Fitting a minibinder to a carbon-nitrogen hydrolase

The chemical problem at this site was one of mixed character. On the target, a carbon-nitrogen hydrolase, aromatic rings and prolines lay among charged side chains and exposed loop backbone. A binder had to cover the greasy parts while satisfying the polar groups beside them. Every structure and outcome here was predicted by computer, and none was tested experimentally.

The target sequence: MRVALIPMQVEDGNFGANWREFKRRFNEALEHRPDFIVFPEYCLTGFREWDFSGAELYDEITARVSELARKNNVYVVFGLLEPYKNCVYNSALLIGRNGEVLLKHRKFQEPYKFCTGNTVRTARTEFGKVAIIICGDLYNRRIAKWVRRKRPDFLFVPMEYSPEYGEPNEEDIAAMSERVGLLGVKTFIVNSFPPGGAWVFDGDGTLIGESRGEELLLWEGQP

The starting binder, of 88 residues: MRRRSGRGRAIPISKPERRALLKFVEDRARKRGLTPEEFMREVLEDEELFEREAREYYGGRFELDFESLLDMYESEIRRILERLEAAR

This is the structural model for those sequences.
Amino acid sequence: MRVALIPMQVEDGNFGANWREFKRRFNEALEHRPDFIVFPEYCLTGFREWDFSGAELYDEITARVSELARKNNVYVVFGLLEPYKNCVYNSALLIGRNGEVLLKHRKFQEPYKFCTGNTVRTARTEFGKVAIIICGDLYNRRIAKWVRRKRPDFLFVPMEYSPEYGEPNEEDIAAMSERVGLLGVKTFIVNSFPPGGAWVFDGDGTLIGESRGEELLLWEGQP
Amino acid sequence: MRRRSGRGRAIPISKPERRALLKFVEDRARKRGLTPEEFMREVLEDEELFEREAREYYGGRFELDFESLLDMYESEIRRILERLEAAR
Repeated sequence: MRVALIPMQVEDGNFGANWREFKRRFNEALEHRPDFIVFPEYCLTGFREWDFSGAELYDEITARVSELARKNNVYVVFGLLEPYKNCVYNSALLIGRNGEVLLKHRKFQEPYKFCTGNTVRTARTEFGKVAIIICGDLYNRRIAKWVRRKRPDFLFVPMEYSPEYGEPNEEDIAAMSERVGLLGVKTFIVNSFPPGGAWVFDGDGTLIGESRGEELLLWEGQP
Repeated sequence: MRRRSGRGRAIPISKPERRALLKFVEDRARKRGLTPEEFMREVLEDEELFEREAREYYGGRFELDFESLLDMYESEIRRILERLEAAR
């Protein structure tokens, strides 16, 4: 299994610029012949100031990313804003090699104005059973209970770490390591730039891959 | 397990989560007749106050893990207060 983690630059409220950047980074990842290309939390719209207008792009974004996945025969994981009834969710999708939506996760740990998810779903791939959680979900005990019950073989975590703090330091990484160890699942984490960064942890919380800034992280191995 | 040792682990915070914290601090400080800085110092020293204020503010959001939310908020509050001290 080959996983490309893309800590792409995200410009809040600018779908046009983000789509150009997404495509550029997607094509960069393809040079490594990946099975999975993984993008950050709401990476195509960003989010600021409780402006949920980016949720209106849900169908267009999904269609565009599905076409990229289908055309290139790859899995894609990415975050986006999801409108549903009178709610907006902070969501992430797994797009299959044929462009189908295989998995949707709605973030649990999202205070104020977002609606929250209440279940963790899994999907089967030729590499095993996969789940998605989002950013602060890594620290949510209800999430941990769901993940232990569902027993995925590996986990993707799209993230946005606040750019005001610069690159995650050793304490930040140790906190992620501890939470991954509690989940007991190999975990792939990607953060938007700025500040970027990507991490791969074994199920015991051992850090086995890391990149900084916008640097693509390629991981190859078994789940 | 208690996370109130005062050591503060860096916990990832997104832009909307940080904005939620700042709005929480502003609104709850105003209700108590405090400045935002005074409120932040009080909730760092009084864990019961911190939890009560957060639960009142966010209501019945049952999917939220208040323990991890408070840990994330505490980490950010310490960072904000450190910046304020450095700016004096």

Each mutant was made from the running best and compared with it. The changes were always in the binder, and the contact partners named belong to the target.

Given tyrosine 58 to histidine, the model expected essentially unaltered binding. The tyrosine, in the binder's third helix, had rested against the target's Pro111 and Tyr112. Histidine stayed on Pro111 and exchanged the Tyr112 contact for a hydrogen bond to the Pro111 backbone, apparently an even trade. The starting design remained the running best.

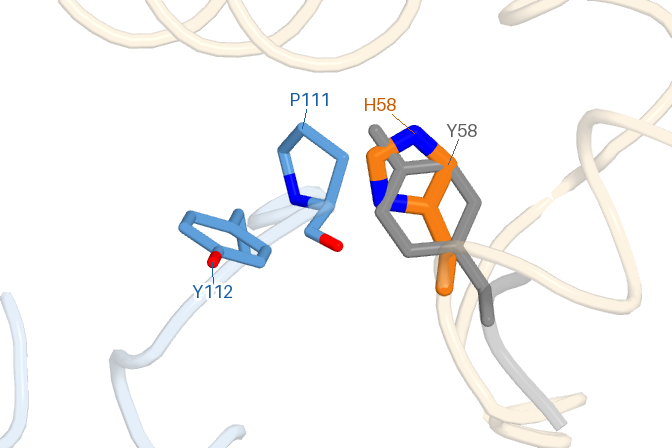
Tyrosine 58 to histidine beside Pro111 and Tyr112, with the old side chain gray, the new one orange and target residues blue. These views use one predicted model apiece and draw its polar contacts as dashes; the discussion ignores those that don't recur across predictions.

Following glutamate 17 to aspartate, tyrosine 57 to histidine, glutamate 67 to isoleucine and serine 68 to proline, the binder was predicted to bind more weakly. It could not be placed reliably on the target. Glu17 and Glu67 had formed salt bridges with the target's Lys107 and Arg141, Ser68 had hydrogen-bonded to Gln109 and the Tyr139 backbone, and Tyr57 had only grazed Tyr112. A shortened acid, a lost charge or a proline in a helix could each have hurt, and the set was dropped.

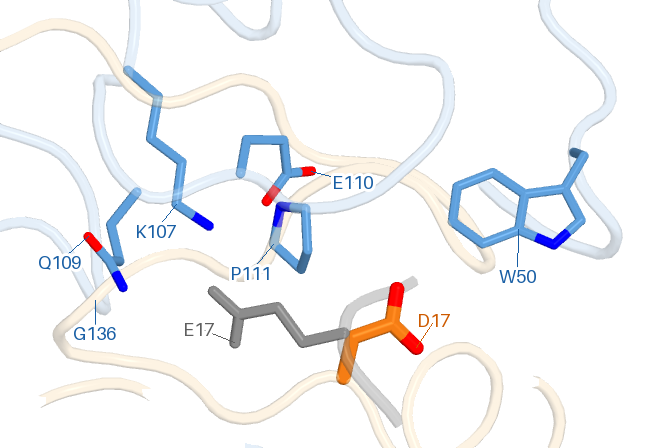
Glutamate 17 to aspartate, laid onto the earlier pose, with the target's Trp50, Lys107, Gln109, Glu110 and Pro111.

With arginine 19 to valine, predicted affinity increased greatly. In the binder's first helix, the arginine had paired with the target's Glu49 and leaned on Trp50. Valine instead nestled against Phe47, Glu49 and Tyr112, while the binder's Pro16 and Ala20 also left Trp50. A compact nonpolar group seemed to suit this aromatic patch better than a long charged one, even at the cost of a salt bridge. This became the running best.

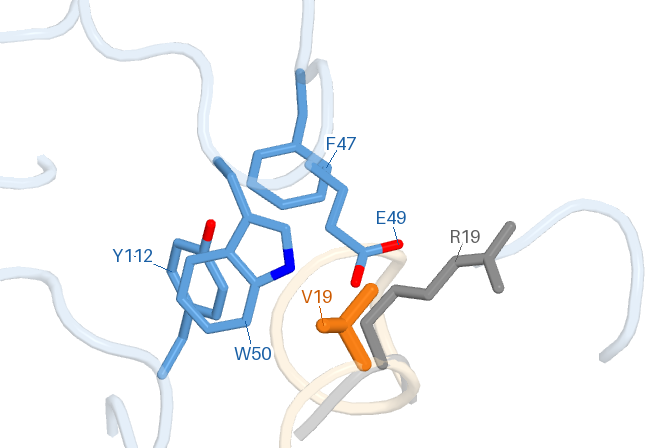
Arginine 19 to valine among the target's Phe47, Glu49, Trp50 and Tyr112.

The tyrosine 58 to phenylalanine mutant was predicted to bind far less tightly than the running best. Both rings lay on the target's Pro111, so the local contacts did not explain the loss, although farther away the binder's Lys15 slipped off Phe47 and Ser162. Since histidine had been tolerated, a polar group on this ring may have mattered. Tyrosine stayed.

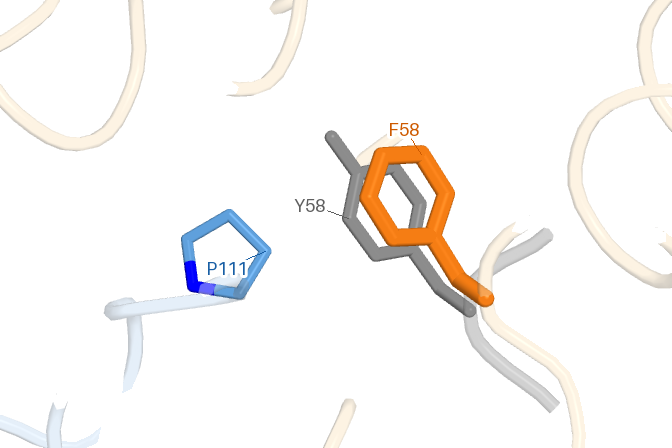
Tyrosine 58 to phenylalanine against the target's Pro111.

Proline 12 to leucine was expected to strengthen the complex. The proline, in the loop before the first helix, had touched the target's Tyr161 and Tyr165. Leucine kept Tyr161, left Tyr165 and reached Pro168, Asp172 and Met176, suggesting that the longer hydrophobic side chain filled this area better. It was carried forward alongside Val19.

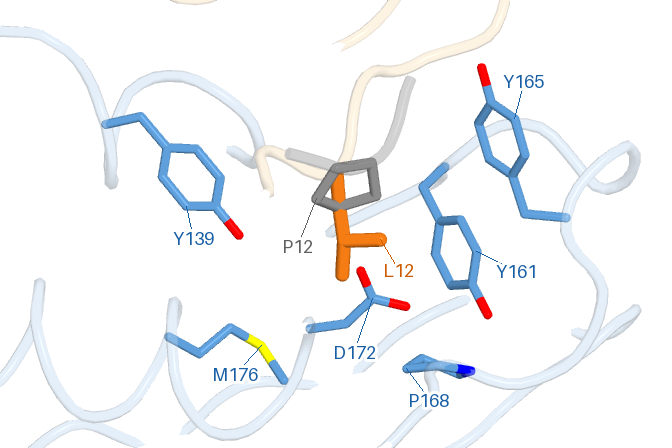
Proline 12 to leucine with the target's Tyr139, Tyr161, Tyr165, Pro168, Asp172 and Met176.

Given serine 68 to glycine, the model expected sharply diminished binding. In the running best, this serine in the fourth helix sat against the target's Asn140 and hydrogen-bonded to the Arg141 backbone. Glycine merely brushed Gln109 and Arg141. Losing the hydroxyl and loosening the helix were both plausible costs, and serine was retained.

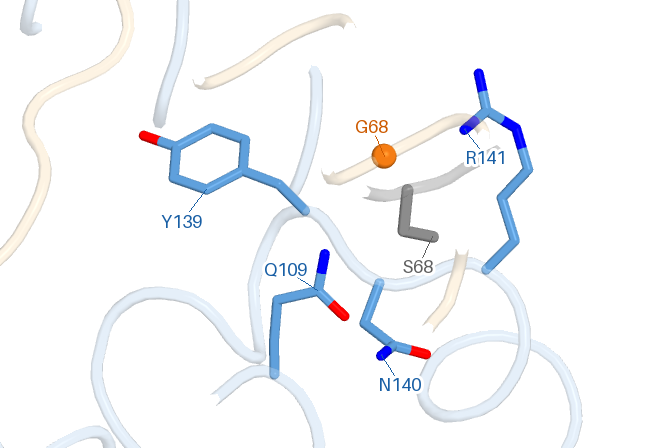
Serine 68 to glycine near the target's Gln109, Tyr139, Asn140 and Arg141.

Following arginine 7 to asparagine, valine 19 to isoleucine, glutamate 63 to methionine and glutamate 76 to arginine, computed binding was much weaker. No dependable arrangement of the complex emerged. Arg7 had sat near the like charge of the target's Arg141, Val19 against Glu49 and Tyr112, and Glu63 against Thr116 with a backbone bond to Arg142, while Glu76 had hydrogen-bonded to Tyr165. Extra bulk might have crowded the interface, but no single change could be blamed, and none was kept.

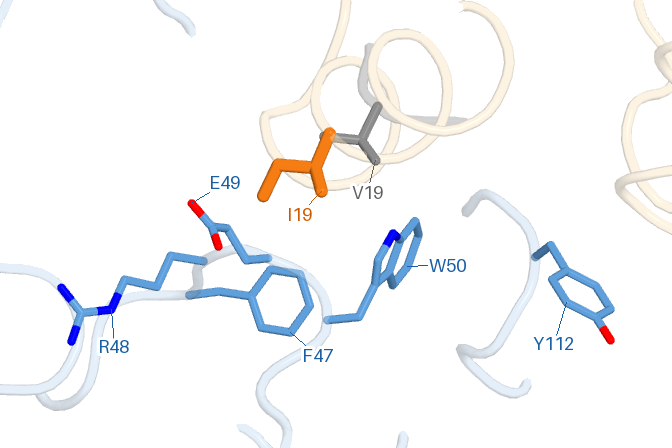
Valine 19 to isoleucine with the target's Phe47, Arg48, Glu49, Trp50 and Tyr112.

The predicted affinity of the lysine 23 to tyrosine mutant decreased. The lysine, in the first helix, had no consistent partner, whereas tyrosine settled on the target's Trp50 and Tyr112. Meanwhile the binder's Leu12 lost Pro168 and Met176, and its Lys15 lost Phe47. The new ring may have shifted the binder out of a better fit, and the running best stood.

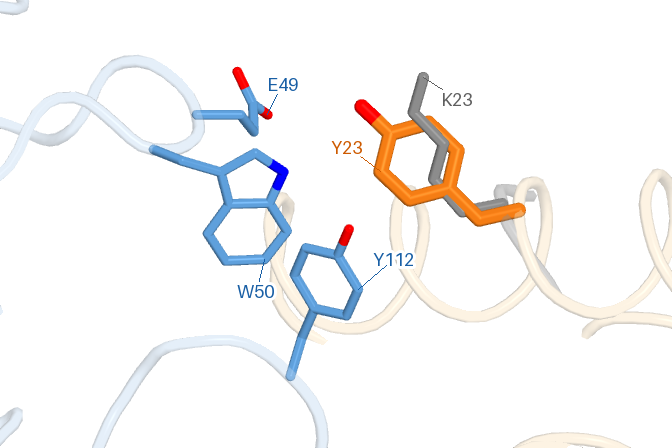
Lysine 23 to tyrosine beside the target's Glu49, Trp50 and Tyr112.

With glutamate 17 to serine, the binder was modelled as binding far less tightly than the running best. From the first helix, the glutamate had formed a salt bridge with the target's Lys107, despite the nearby negative charge of Glu110. Short, neutral serine could not supply that pairing, which probably explained why the mutant found no convincing position. Glutamate stayed.

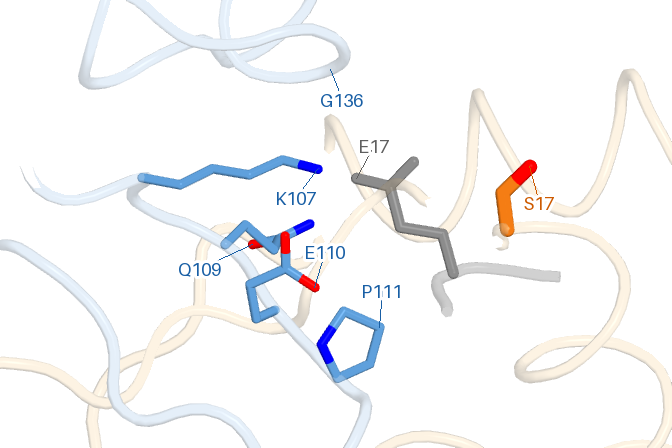
Glutamate 17 to serine, laid onto the earlier pose, with the target's Lys107, Gln109, Glu110 and Pro111.

Aspartate 65 to threonine was expected to weaken the complex severely. In the loop before the fourth helix, the aspartate had lain against the target's Arg142 and bonded through its backbone to Gln109. Threonine touched only Phe108, and the binder's Arg61 lost its bond to the Glu110 backbone. A branched, neutral residue seemed to disturb this loop beside the target's arginines, and it was discarded.

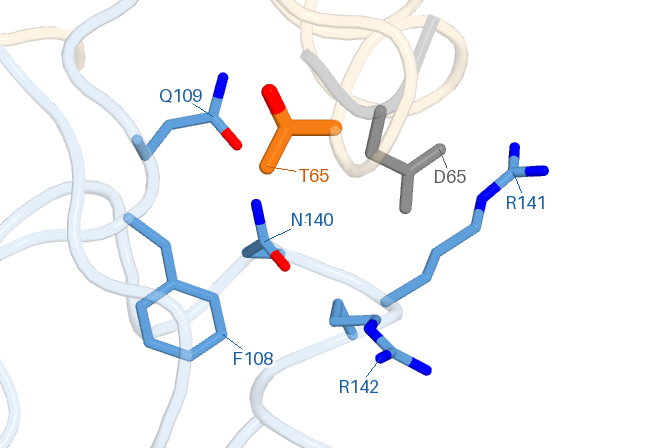
Aspartate 65 to threonine with the target's Phe108, Gln109, Asn140, Arg141 and Arg142.

Given isoleucine 11 to lysine, tyrosine 58 to histidine, glutamate 63 to serine and glutamate 76 to threonine, the model expected improved binding. Position 11 traded packing on the target's Tyr139 for a salt bridge with Glu171, and His58 stayed on Pro111. Position 63 gave up Thr116 and Arg142, the smaller serine tucking against Phe108 and hydrogen-bonding to Asn140 and the Gly117 backbone. Thr76 kept the packing on Tyr165 without glutamate's hydrogen bond. The new polar pairings may have helped, but the credit could not be divided. All four changes entered the running best.

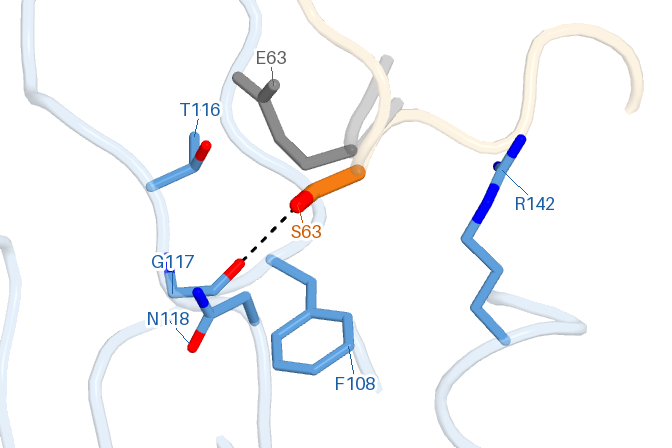
Glutamate 63 to serine, with the old binder laid onto the new pose, near the target's Phe108, Thr116, Gly117, Asn118 and Arg142.

Following glutamate 17 to arginine, the binder was predicted to bind much more weakly. The glutamate had paired with the target's Lys107 and rested on Pro111, and the mutant had no trustworthy placement. Reversing the charge presumably turned attraction into repulsion, consistent with the serine result in pointing to a need for an acid here. The change was rejected.

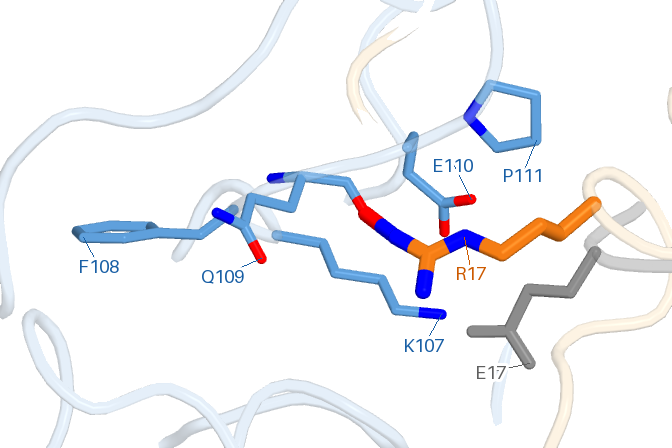
Glutamate 17 to arginine with the target's Lys107, Phe108, Gln109, Glu110 and Pro111.

The computed affinity of the arginine 83 to lysine mutant was roughly maintained. Late in the fourth helix, the arginine had made a salt bridge and a hydrogen bond with the target's Glu164 and lain on Tyr165. Lysine held no lasting contact, so those interactions, perhaps exposed to water, apparently contributed little. The running best kept arginine.

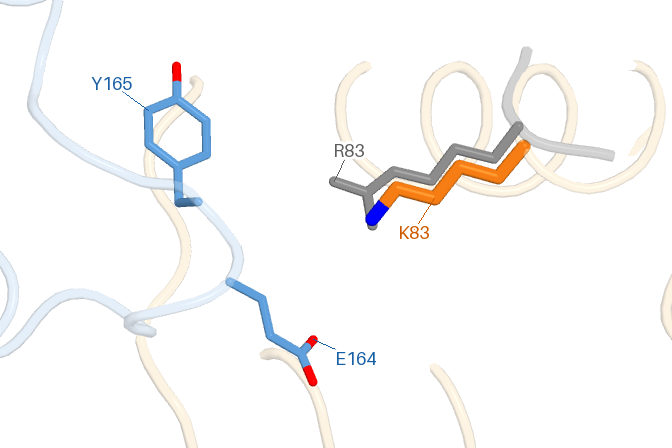
Arginine 83 to lysine beside the target's Glu164 and Tyr165.

The leucine 64 to aspartate mutant was predicted to bind far less tightly than the running best. This loop leucine had covered the target's Gln109, Glu110 and Pro111, and without it the binder could not be positioned with confidence. Aspartate probably both removed a hydrophobic anchor and set a negative charge against Glu110. Leucine stayed.

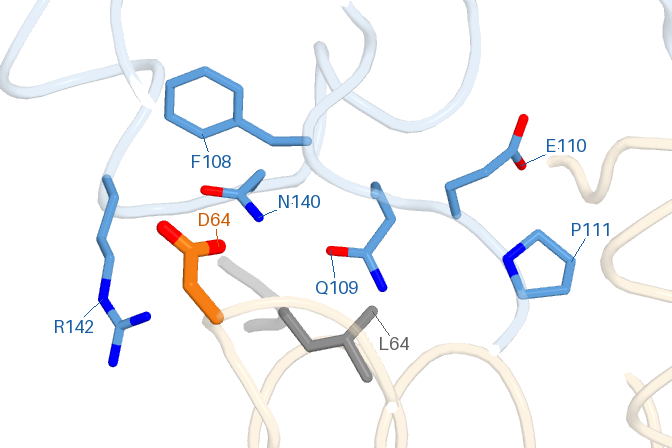
Leucine 64 to aspartate with the target's Phe108, Gln109, Glu110, Pro111, Asn140 and Arg142.

Arginine 9 to phenylalanine was expected to weaken the complex greatly. In the binder's opening loop, the arginine had only skimmed the target's Tyr139 and Ala175, and phenylalanine likewise skimmed Ala175 and Glu178. Such faint contacts did not account for the result, though the binder's Lys15 and Val19 both came away from Phe47. The change was not kept.

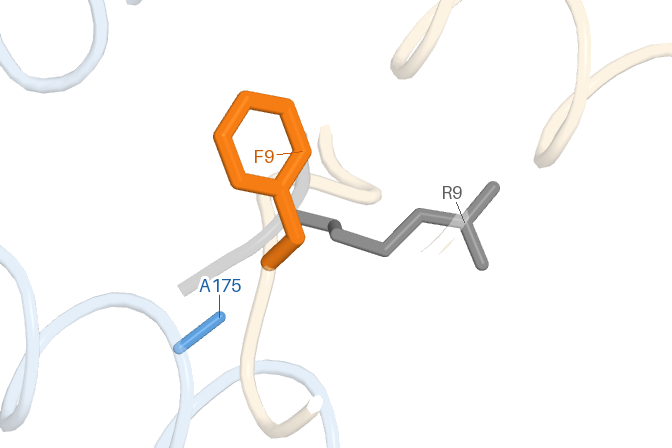
Arginine 9 to phenylalanine near the target's Ala175.

The best design overall thus carried Lys11, Leu12, Val19, His58, Ser63 and Thr76. It had a confidently modelled interface and was predicted to bind far better than the start.

Its sequence: MRRRSGRGRAKLISKPERVALLKFVEDRARKRGLTPEEFMREVLEDEELFEREAREYHGGRFSLDFESLLDMYESTIRRILERLEAAR

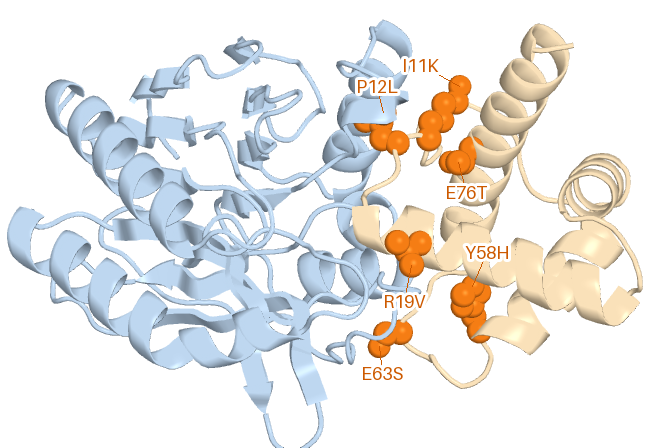
The final complex, with the target pale blue, the binder pale orange and side chains that differ from the start as orange spheres.

What did this target want? The predictions favored a compact nonpolar side chain at binder position 19, against the target's Phe47 and Tyr112, and leucines at 12 and 64, on Tyr161 and Pro168 and on the stretch from Gln109 to Pro111. Among polar residues they favored glutamate at 17 facing Lys107, aspartate at 65 beside Arg141 and Arg142, serine at 68, and a ring bearing a polar group at 58. Lys11, Ser63 and Thr76 were supported only as part of a group, while position 83 tolerated lysine.

The predictions argued against neutralizing or reversing the charge at 17, and against aspartate at 64, threonine at 65, glycine at 68, phenylalanine at 9 or 58, and tyrosine at 23. A new contact was not enough by itself: the favored side chains appeared to suit their own patch while leaving the main anchors in place.